# Mutations in a minibinder against a DUF6036 domain-containing protein

The target is a DUF6036 domain-containing protein.

Target sequence: MGNVFNDDFRDFIRALNNHNVEYILVGGYAVILHGYRRVTGDMDIWVNRTKENYYKLARAFHEFRLPLFDMTEEKFLDVNSADVFSYGRPPVSIDIITELKGVEFNYAFSQAQLFEEEGLKIRFIHLNNLIEAKKAAGRHKDLDDIEKLTSDE

Starting binder sequence: MLDKYTLEELEIDLRFLAEELENYREWAEEAIEKGDTKAAEYYLMGYESALREYRRYLEEYKRKKAQ

In silico complex, binder last:
């Protein structure tokens, strides 16, 4: 019966929602929301890589009081630069992801599902897209996740 | 990649970075007033990072303005 997210993660998602950031929750928390229990420490947020969305995201960061650090407009939009920006602000650890192998953002965004906790709506990746992203990544833990996610059918 | 930005784009980004610098300074001051030195240090690190980017953009702006 307990909540999936701590208060700080919910405050961050609320900031994203308040500023209409185009985002999709992915990674370990998305696996949990699809019904497979696992340990995860980071919140992985996939965001649309557009100039408009960058400024929306920056305003959400401002509301949450999280400095942008290395996530400048230039680096955010540069497809040849880093595709993950990581933030450790205890007790939260947040990864902002600008590209996910094997899945296009706009399609995944149109298919994303909603989870509700404490009156907060949280957009997260559809099961099919999560499986495709994990197949494309191909790491040992991703293959294990795929097995568990597909066995719940 | 900055070398492909127009003067107008650089001006917009400089205004944004200046606003972020002001925000981080204010948050650091608030944290100091509350005695929260960890938060103050964190915001000052953000300020330093934003200042480095501001300088990069300002140098490119001045270079293009001189053309």
């Amino acid at each position: 019966m307990g909540n999936v997210f701590n208060d700080d993660f919910r405050d961050f998602i609320r900031a994203l929602n308040n500023h209409n950031v185009e985002y999709i929750l992915v990674g370990g928390y998305a696996v949990i929301l699809h019904g497979y229990r696992r340990v995860t420490g980071d919140m992985d947020i996939w965001v649309n890589r557009t100039k408009e969305n960058y400024y929306k995201l920056a305003r959400a960061f401002h509301e949450f009081r999280l400095p942008l650090f290395d996530m400048t407009e230039e680096k955010f939009l540069d497809v040849n630069s880093a595709d993950v920006f990581s933030y450790g602000r205890p007790p939260v650890s947040i990864d902002i992801i600008t590209e996910l192998k094997g899945v296009e953002f706009n399609y995944a965004f149109s298919q994303a599902q909603l989870f509700e906790e404490e009156g907060l709506k949280i957009r997260f990746i559809h099961l099919n897209n999560l499986i495709e992203a994990k197949k494309a990544a191909g790491r040992h833990k991703d293959l294990d996740d795929i097995e568990k996610l597909t066995s719940d059918e | 990649m900055l070398d492909k930005y127009t003067l107008e784009e650089l001006e917009i980004d400089l205004r944004f970075l200046a606003e972020e610098l002001e925000n981080y300074r204010e948050w650091a001051e608030e944290a100091i007033e509350k005695g929260d030195t960890k938060a103050a240090e964190y915001y000052l690190m953000g300020y330093e990072s934003a200042l480095r980017e501001y300088r990069r953009y300002l140098e490119e702006y001045k270079r293009k303005k001189a053309q």

All structures and effects described here are computational predictions of the binding interface, not measurements.

## The second helix and the N-terminus

Introduced into the starting binder, Ser49 to Asp is predicted to be a large setback for binding. Ser49, in the binder's second helix, lies against the target's Phe69 and hydrogen bonds to its backbone. With Asp, the complex cannot be modelled reliably, so the new contacts are unknown. A carboxylate is probably ill suited to a site beside an aromatic ring and the acidic target residue Asp70. The starting binder remains the template, the best design so far and the one on which the next mutation is made.

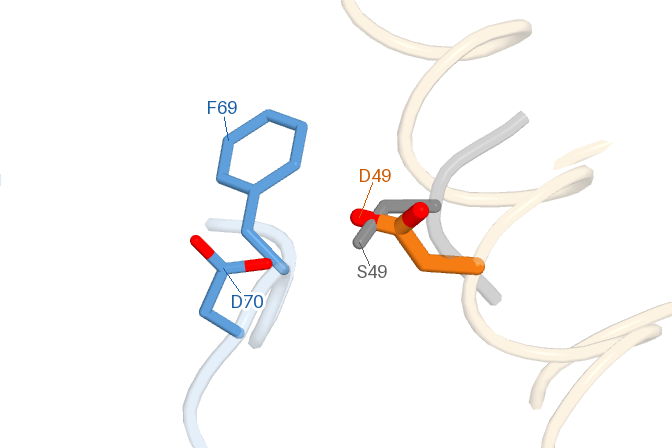
Ser49 to Asp near target Phe69 and Asp70, with the old side chain in gray, the new one in orange and target residues in blue. These views use one predicted model apiece and draw its polar contacts as dashes; some don't hold up in repeat predictions, and the text doesn't count them.

It would seem that Leu2 to Phe leaves predicted affinity for the target much lower. Leu2, in the binder's N-terminal loop, rests against target Glu74 and forms a hydrogen bond to it through its own backbone. Phe2 makes no consistent contact with the target. The larger, more rigid side chain may keep the loop from settling against Glu74, and the mutation is not retained.

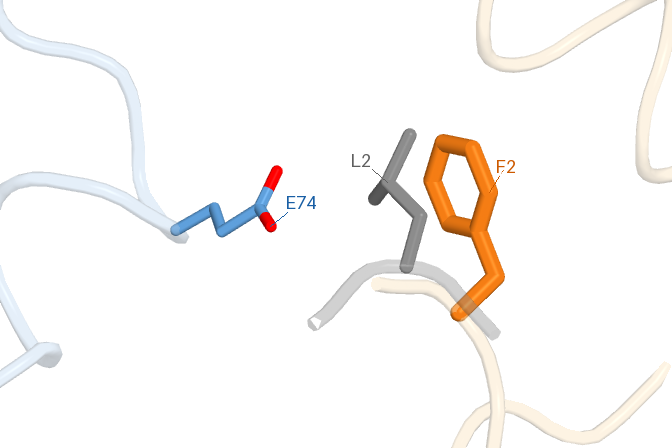
Leu2 to Phe, shown with target Glu74.

Carrying Ser49 to Val, the binder is predicted to improve on the template in binding. Val49 gives up the hydrogen bond to the backbone of target Phe69 but stays in contact with that residue, and binder Met1 gains a backbone hydrogen bond to target Glu74. Together with the Asp result, this suggests that a small nonpolar side chain suits the surface of Phe69 better than a polar or charged one. This design becomes the template.

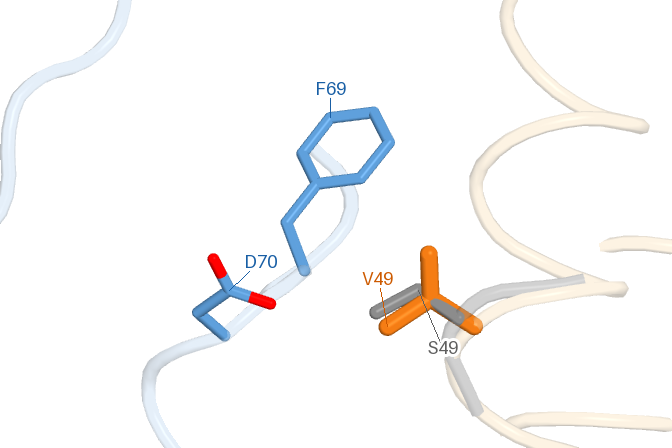
Ser49 to Val, shown with target Phe69 and Asp70.

With Leu2 to Phe, now made alongside Val49, the binder is expected to hold the target far less firmly. Position 2 again loses its hold on target Glu74. Binder Met1 also leaves target Asp78, and binder Asn23 no longer touches or hydrogen bonds to target His62, which instead meets binder Phe16. Changes this far from the loop suggest that the binder shifts as a whole. The template keeps Leu2.

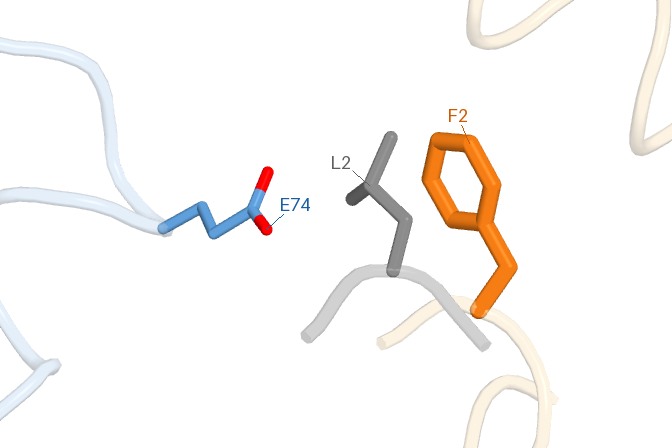
Leu2 to Phe in the Val49 binder, shown with target Glu74.

## Aromatic residues of the first helix

In this template, Tyr24 to His is computed to be a major setback for binding. Tyr24, in the binder's first helix, sits against target Pro67 and hydrogen bonds to the backbone of target Leu68. The His design yields no dependable binding arrangement. Histidine can also form hydrogen bonds, but it is shorter and probably cannot reach that backbone while covering the proline. Tyr24 is retained.

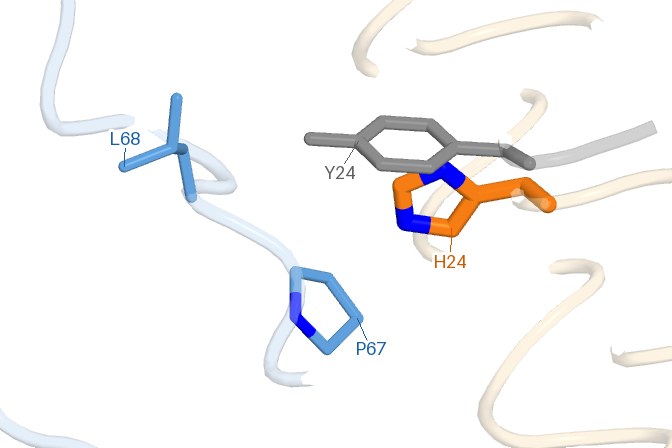
Tyr24 to His, shown with target Pro67 and Leu68.

Trp27 to His appears to leave predicted affinity much lower. Trp27, about one turn further along the same helix, lays its indole against target His62 and Arg65. With His in its place, the binder's position on the target is uncertain. A small imidazole presumably offers too little surface to span these residues, and the template is unchanged.

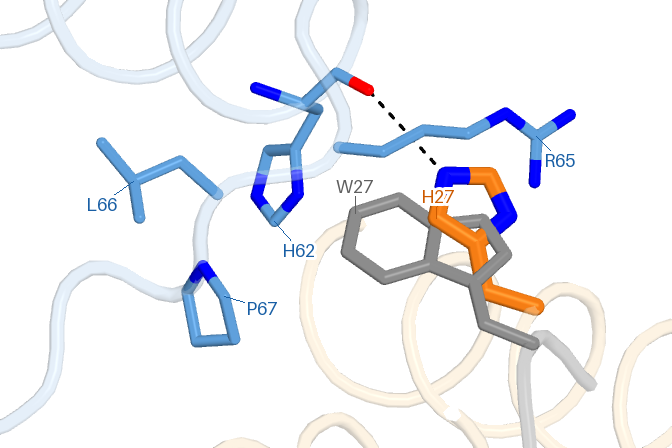
Trp27 to His, shown with target His62, Arg65, Leu66 and Pro67.

Carrying Trp27 to Tyr, the binder is severely impaired in modelled binding relative to the template. Tyrosine preserves a sizeable aromatic face, yet again no trustworthy complex emerges. Aromatic character alone therefore seems insufficient beside target His62 and Arg65, where the breadth and shape of the fused rings may matter. The mutation is discarded.

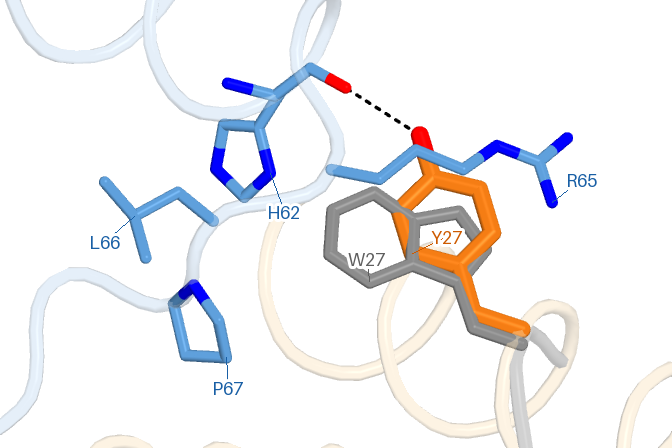
Trp27 to Tyr, shown with target His62, Arg65, Leu66 and Pro67.

With Trp27 to Asn, the binder is predicted to hold the target much more weakly. The short amide removes the ring surface that met target His62 and Arg65, and the binder cannot be placed with confidence. All the replacements tried here are smaller and more polar than tryptophan, consistent with a need for a broad, largely nonpolar face. Trp27 stays in the template.

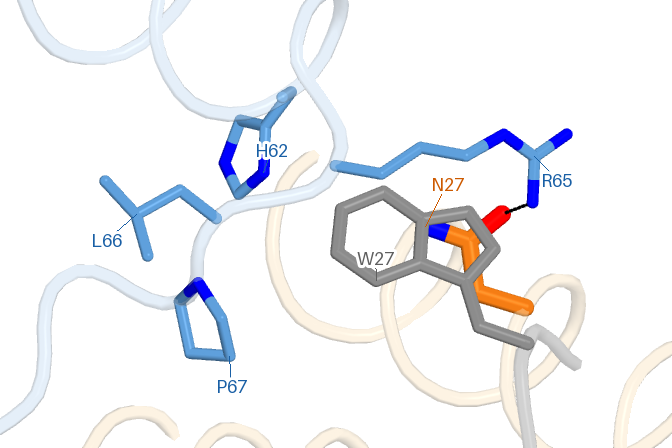
Trp27 to Asn, shown with target His62, Arg65, Leu66 and Pro67.

## Charged and nonpolar positions along both helices

Introduced into the binder's second helix, Arg56 to Lys is a large predicted setback for binding. Arg56 forms a salt bridge with target Glu74, and Lys56 preserves it. However, binder Leu2 loses both its contact and its backbone hydrogen bond with Glu74, and binder Met1 separates from target Asp78. A new salt bridge between binder Glu19 and target Arg59 does not compensate. Arginine's longer, planar charged group may hold Glu74 where the N-terminal loop can also engage it. Arg56 is kept.

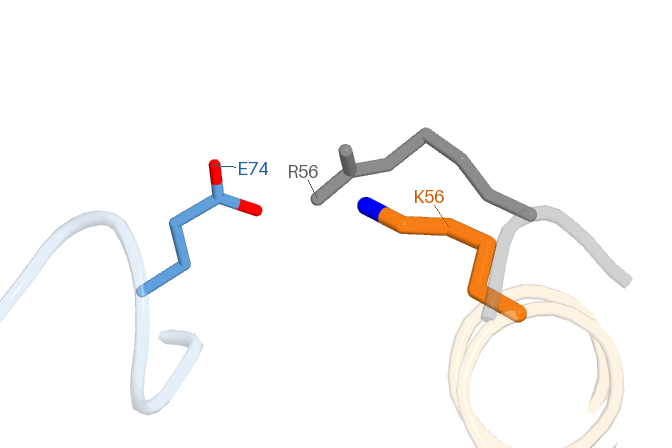
Arg56 to Lys, shown with target Glu74.

It would seem that Phe16 to Lys leaves computed affinity far lower. Phe16, in the binder's first helix, fits against a largely nonpolar patch formed by target Tyr55, Ala58 and Leu68. The Lys design has no reliably predicted bound arrangement. The likely cause is the loss of the ring, combined with the cost of burying a charge in that patch. The template retains Phe16.

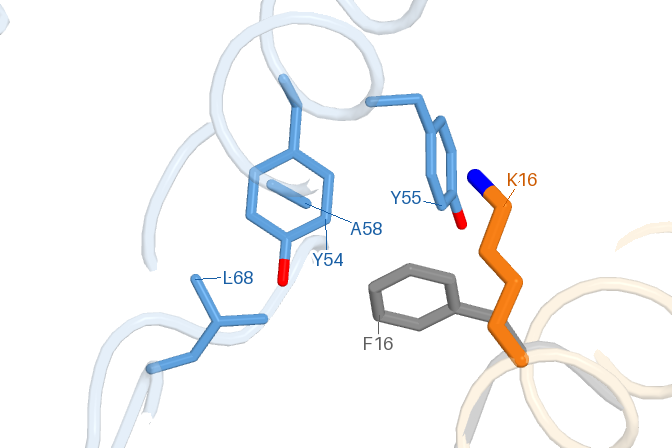
Phe16 to Lys, with the variant laid onto the earlier design's pose and shown with target Tyr54, Tyr55, Ala58 and Leu68.

Carrying Glu20 to Asn, the binder is improved in predicted binding relative to the template. Glu20, in the first helix, lies against target Leu68, whereas the shorter Asn20 only grazes it. Elsewhere, binder Trp27 extends its contact to target Pro67, and binder Glu19 forms a salt bridge with target Arg59. Since position 20 itself loses contact, the benefit may come from removing a charge beside a nonpolar residue and letting the helix settle. This design is the new template.

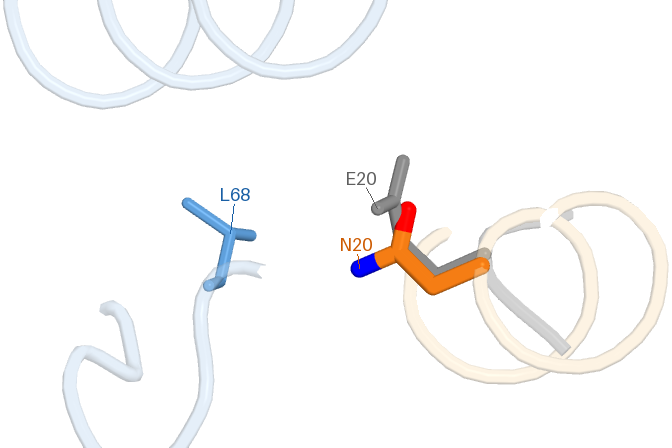
Glu20 to Asn, shown with target Leu68.

With Asp13 to Leu, the binder is expected to hold the target more firmly. Asp13, in the first helix, hydrogen bonds to target Tyr55 but sits close to the like charge of target Glu73. Leu13 gives up that bond and rests against Glu73, and relief of the repulsion plausibly explains the gain. Binder Tyr5 now hydrogen bonds to Glu73, and binder Val49 reaches target Asp70. The design improves despite losing the backbone hydrogen bond from binder Leu2 to target Glu74 and the salt bridge from binder Glu19 to target Arg59, so neither appears essential. Leu13 is carried forward with Val49 and Asn20.

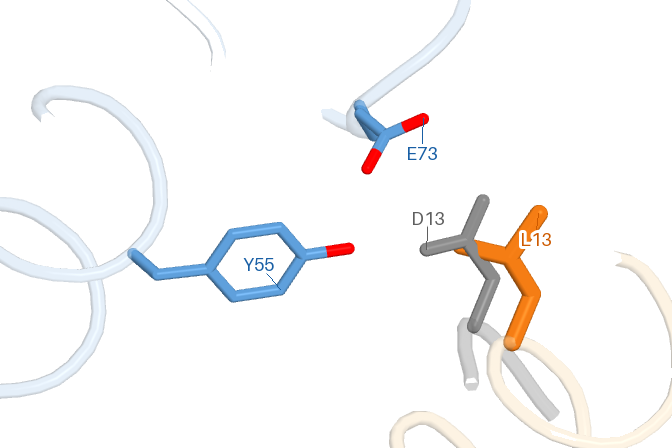
Asp13 to Leu, shown with target Tyr55 and Glu73.

Made in this template, Glu53 to Met is predicted to set binding back sharply. Glu53, in the binder's second helix, touches target Thr72 and forms a salt bridge with target Lys75. Met53 maintains the Thr72 contact but cannot pair with the lysine. Binder Tyr5 also loses its contact and hydrogen bond with target Glu74, and binder Leu13 leaves target Glu73. The salt bridge may therefore help to seat this whole end of the binder, and Glu53 is retained.

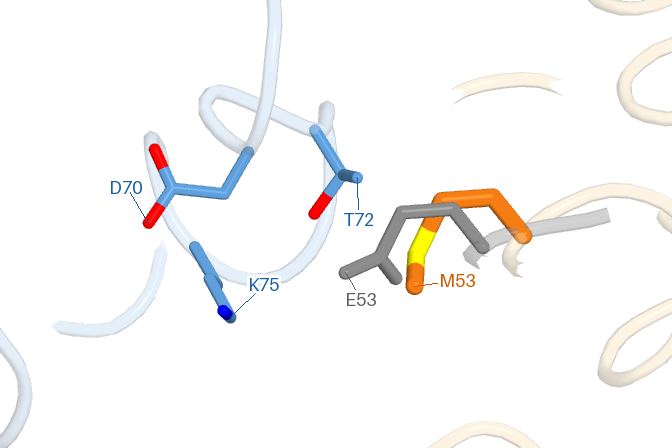
Glu53 to Met, shown with target Asp70, Thr72 and Lys75.

## The first residue and further helical positions

Met1 to Ser would seem to leave predicted affinity about where it was. The binder's first residue hydrogen bonds to target Glu74 through its backbone, and Ser1 does the same. A backbone interaction depends little on the side chain, which probably accounts for the tolerance. With no clear gain, the template keeps Met1.

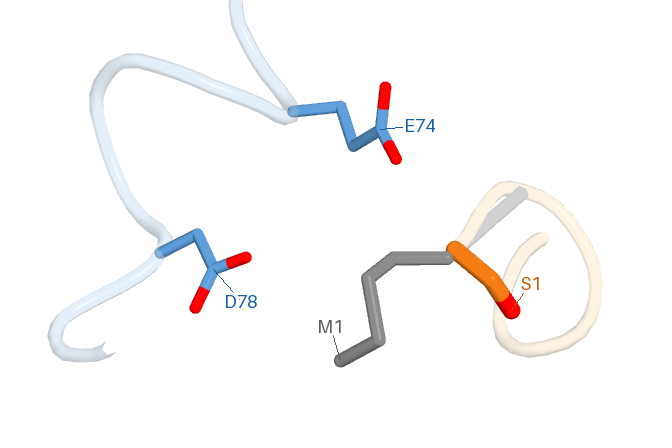
Met1 to Ser, shown with target Glu74 and Asp78.

Carrying Gly46 to Tyr, the binder is greatly impaired in computed binding compared with the template. Gly46, in the second helix, makes only slight contact with target Pro67 and Phe69, and the Tyr design gives no credible complex. Slight contact need not mean spare room: glycine probably lets the helix approach this target loop closely, and a bulky ring would obstruct it. Gly46 is kept.

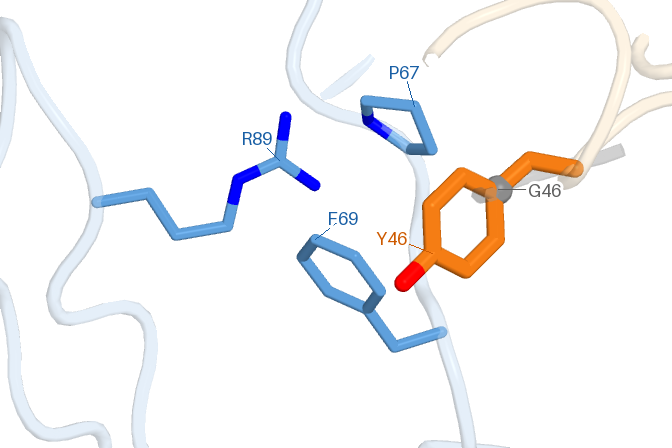
Gly46 to Tyr, shown with target Pro67, Phe69 and Arg89.

With Ile32 to Val, the binder is predicted to hold the target about as firmly as before. Neither side chain at this position in the first helix makes a persistent target contact, so removing a methyl group is expected to matter little. The template is unchanged.

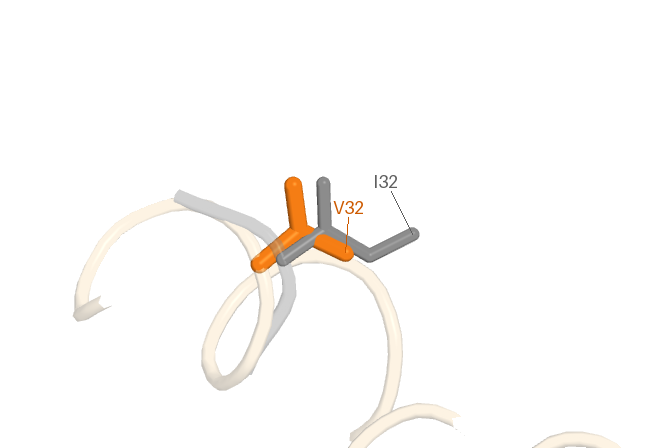
Ile32 to Val, with no target residue close enough to be drawn.

## The resulting interface

The best design overall combines Asp13 to Leu, Glu20 to Asn and Ser49 to Val. It is predicted to bind far better than the starting binder, and its interface is modelled with confidence.

Final binder sequence: MLDKYTLEELEILLRFLAENLENYREWAEEAIEKGDTKAAEYYLMGYEVALREYRRYLEEYKRKKAQ

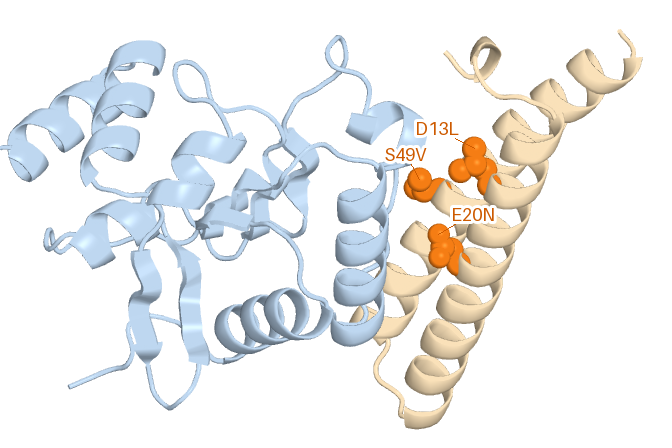
The whole final complex, with the target in pale blue, the binder in pale orange and the side chains that differ from the start as orange spheres.

The predictions favor a binder that covers the target loop from Arg65 to Phe69, and the adjoining helix, with well-fitted aromatic residues. Binder Phe16 occupies the patch of target Tyr54, Tyr55, Ala58 and Leu68. Binder Tyr24 covers target Pro67 and reaches the Leu68 backbone, while binder Trp27 spans target His62, Arg65 and Pro67. Binder Asn23, Glu30, Tyr42 and Tyr43 also contact this region, although their importance is untested. Close to the loop, the favored binder residues are compact and uncharged: Gly46, Val49 and Asn20.

Around target Glu73 to Lys75, the predictions favor binder Arg56 paired with Glu74, Glu53 paired with Lys75, and nonpolar Leu13 beside Glu73, with Leu2 and Tyr5 resting against Glu74. Binder positions 1 and 32 tolerate the smaller residues tried. The predictions disfavor acidic side chains at binder positions 13, 20 and 49, lysine at 16 or 56, loss of the charge at 53, bulky rings at 2 or 46, and smaller substitutes for Tyr24 or Trp27.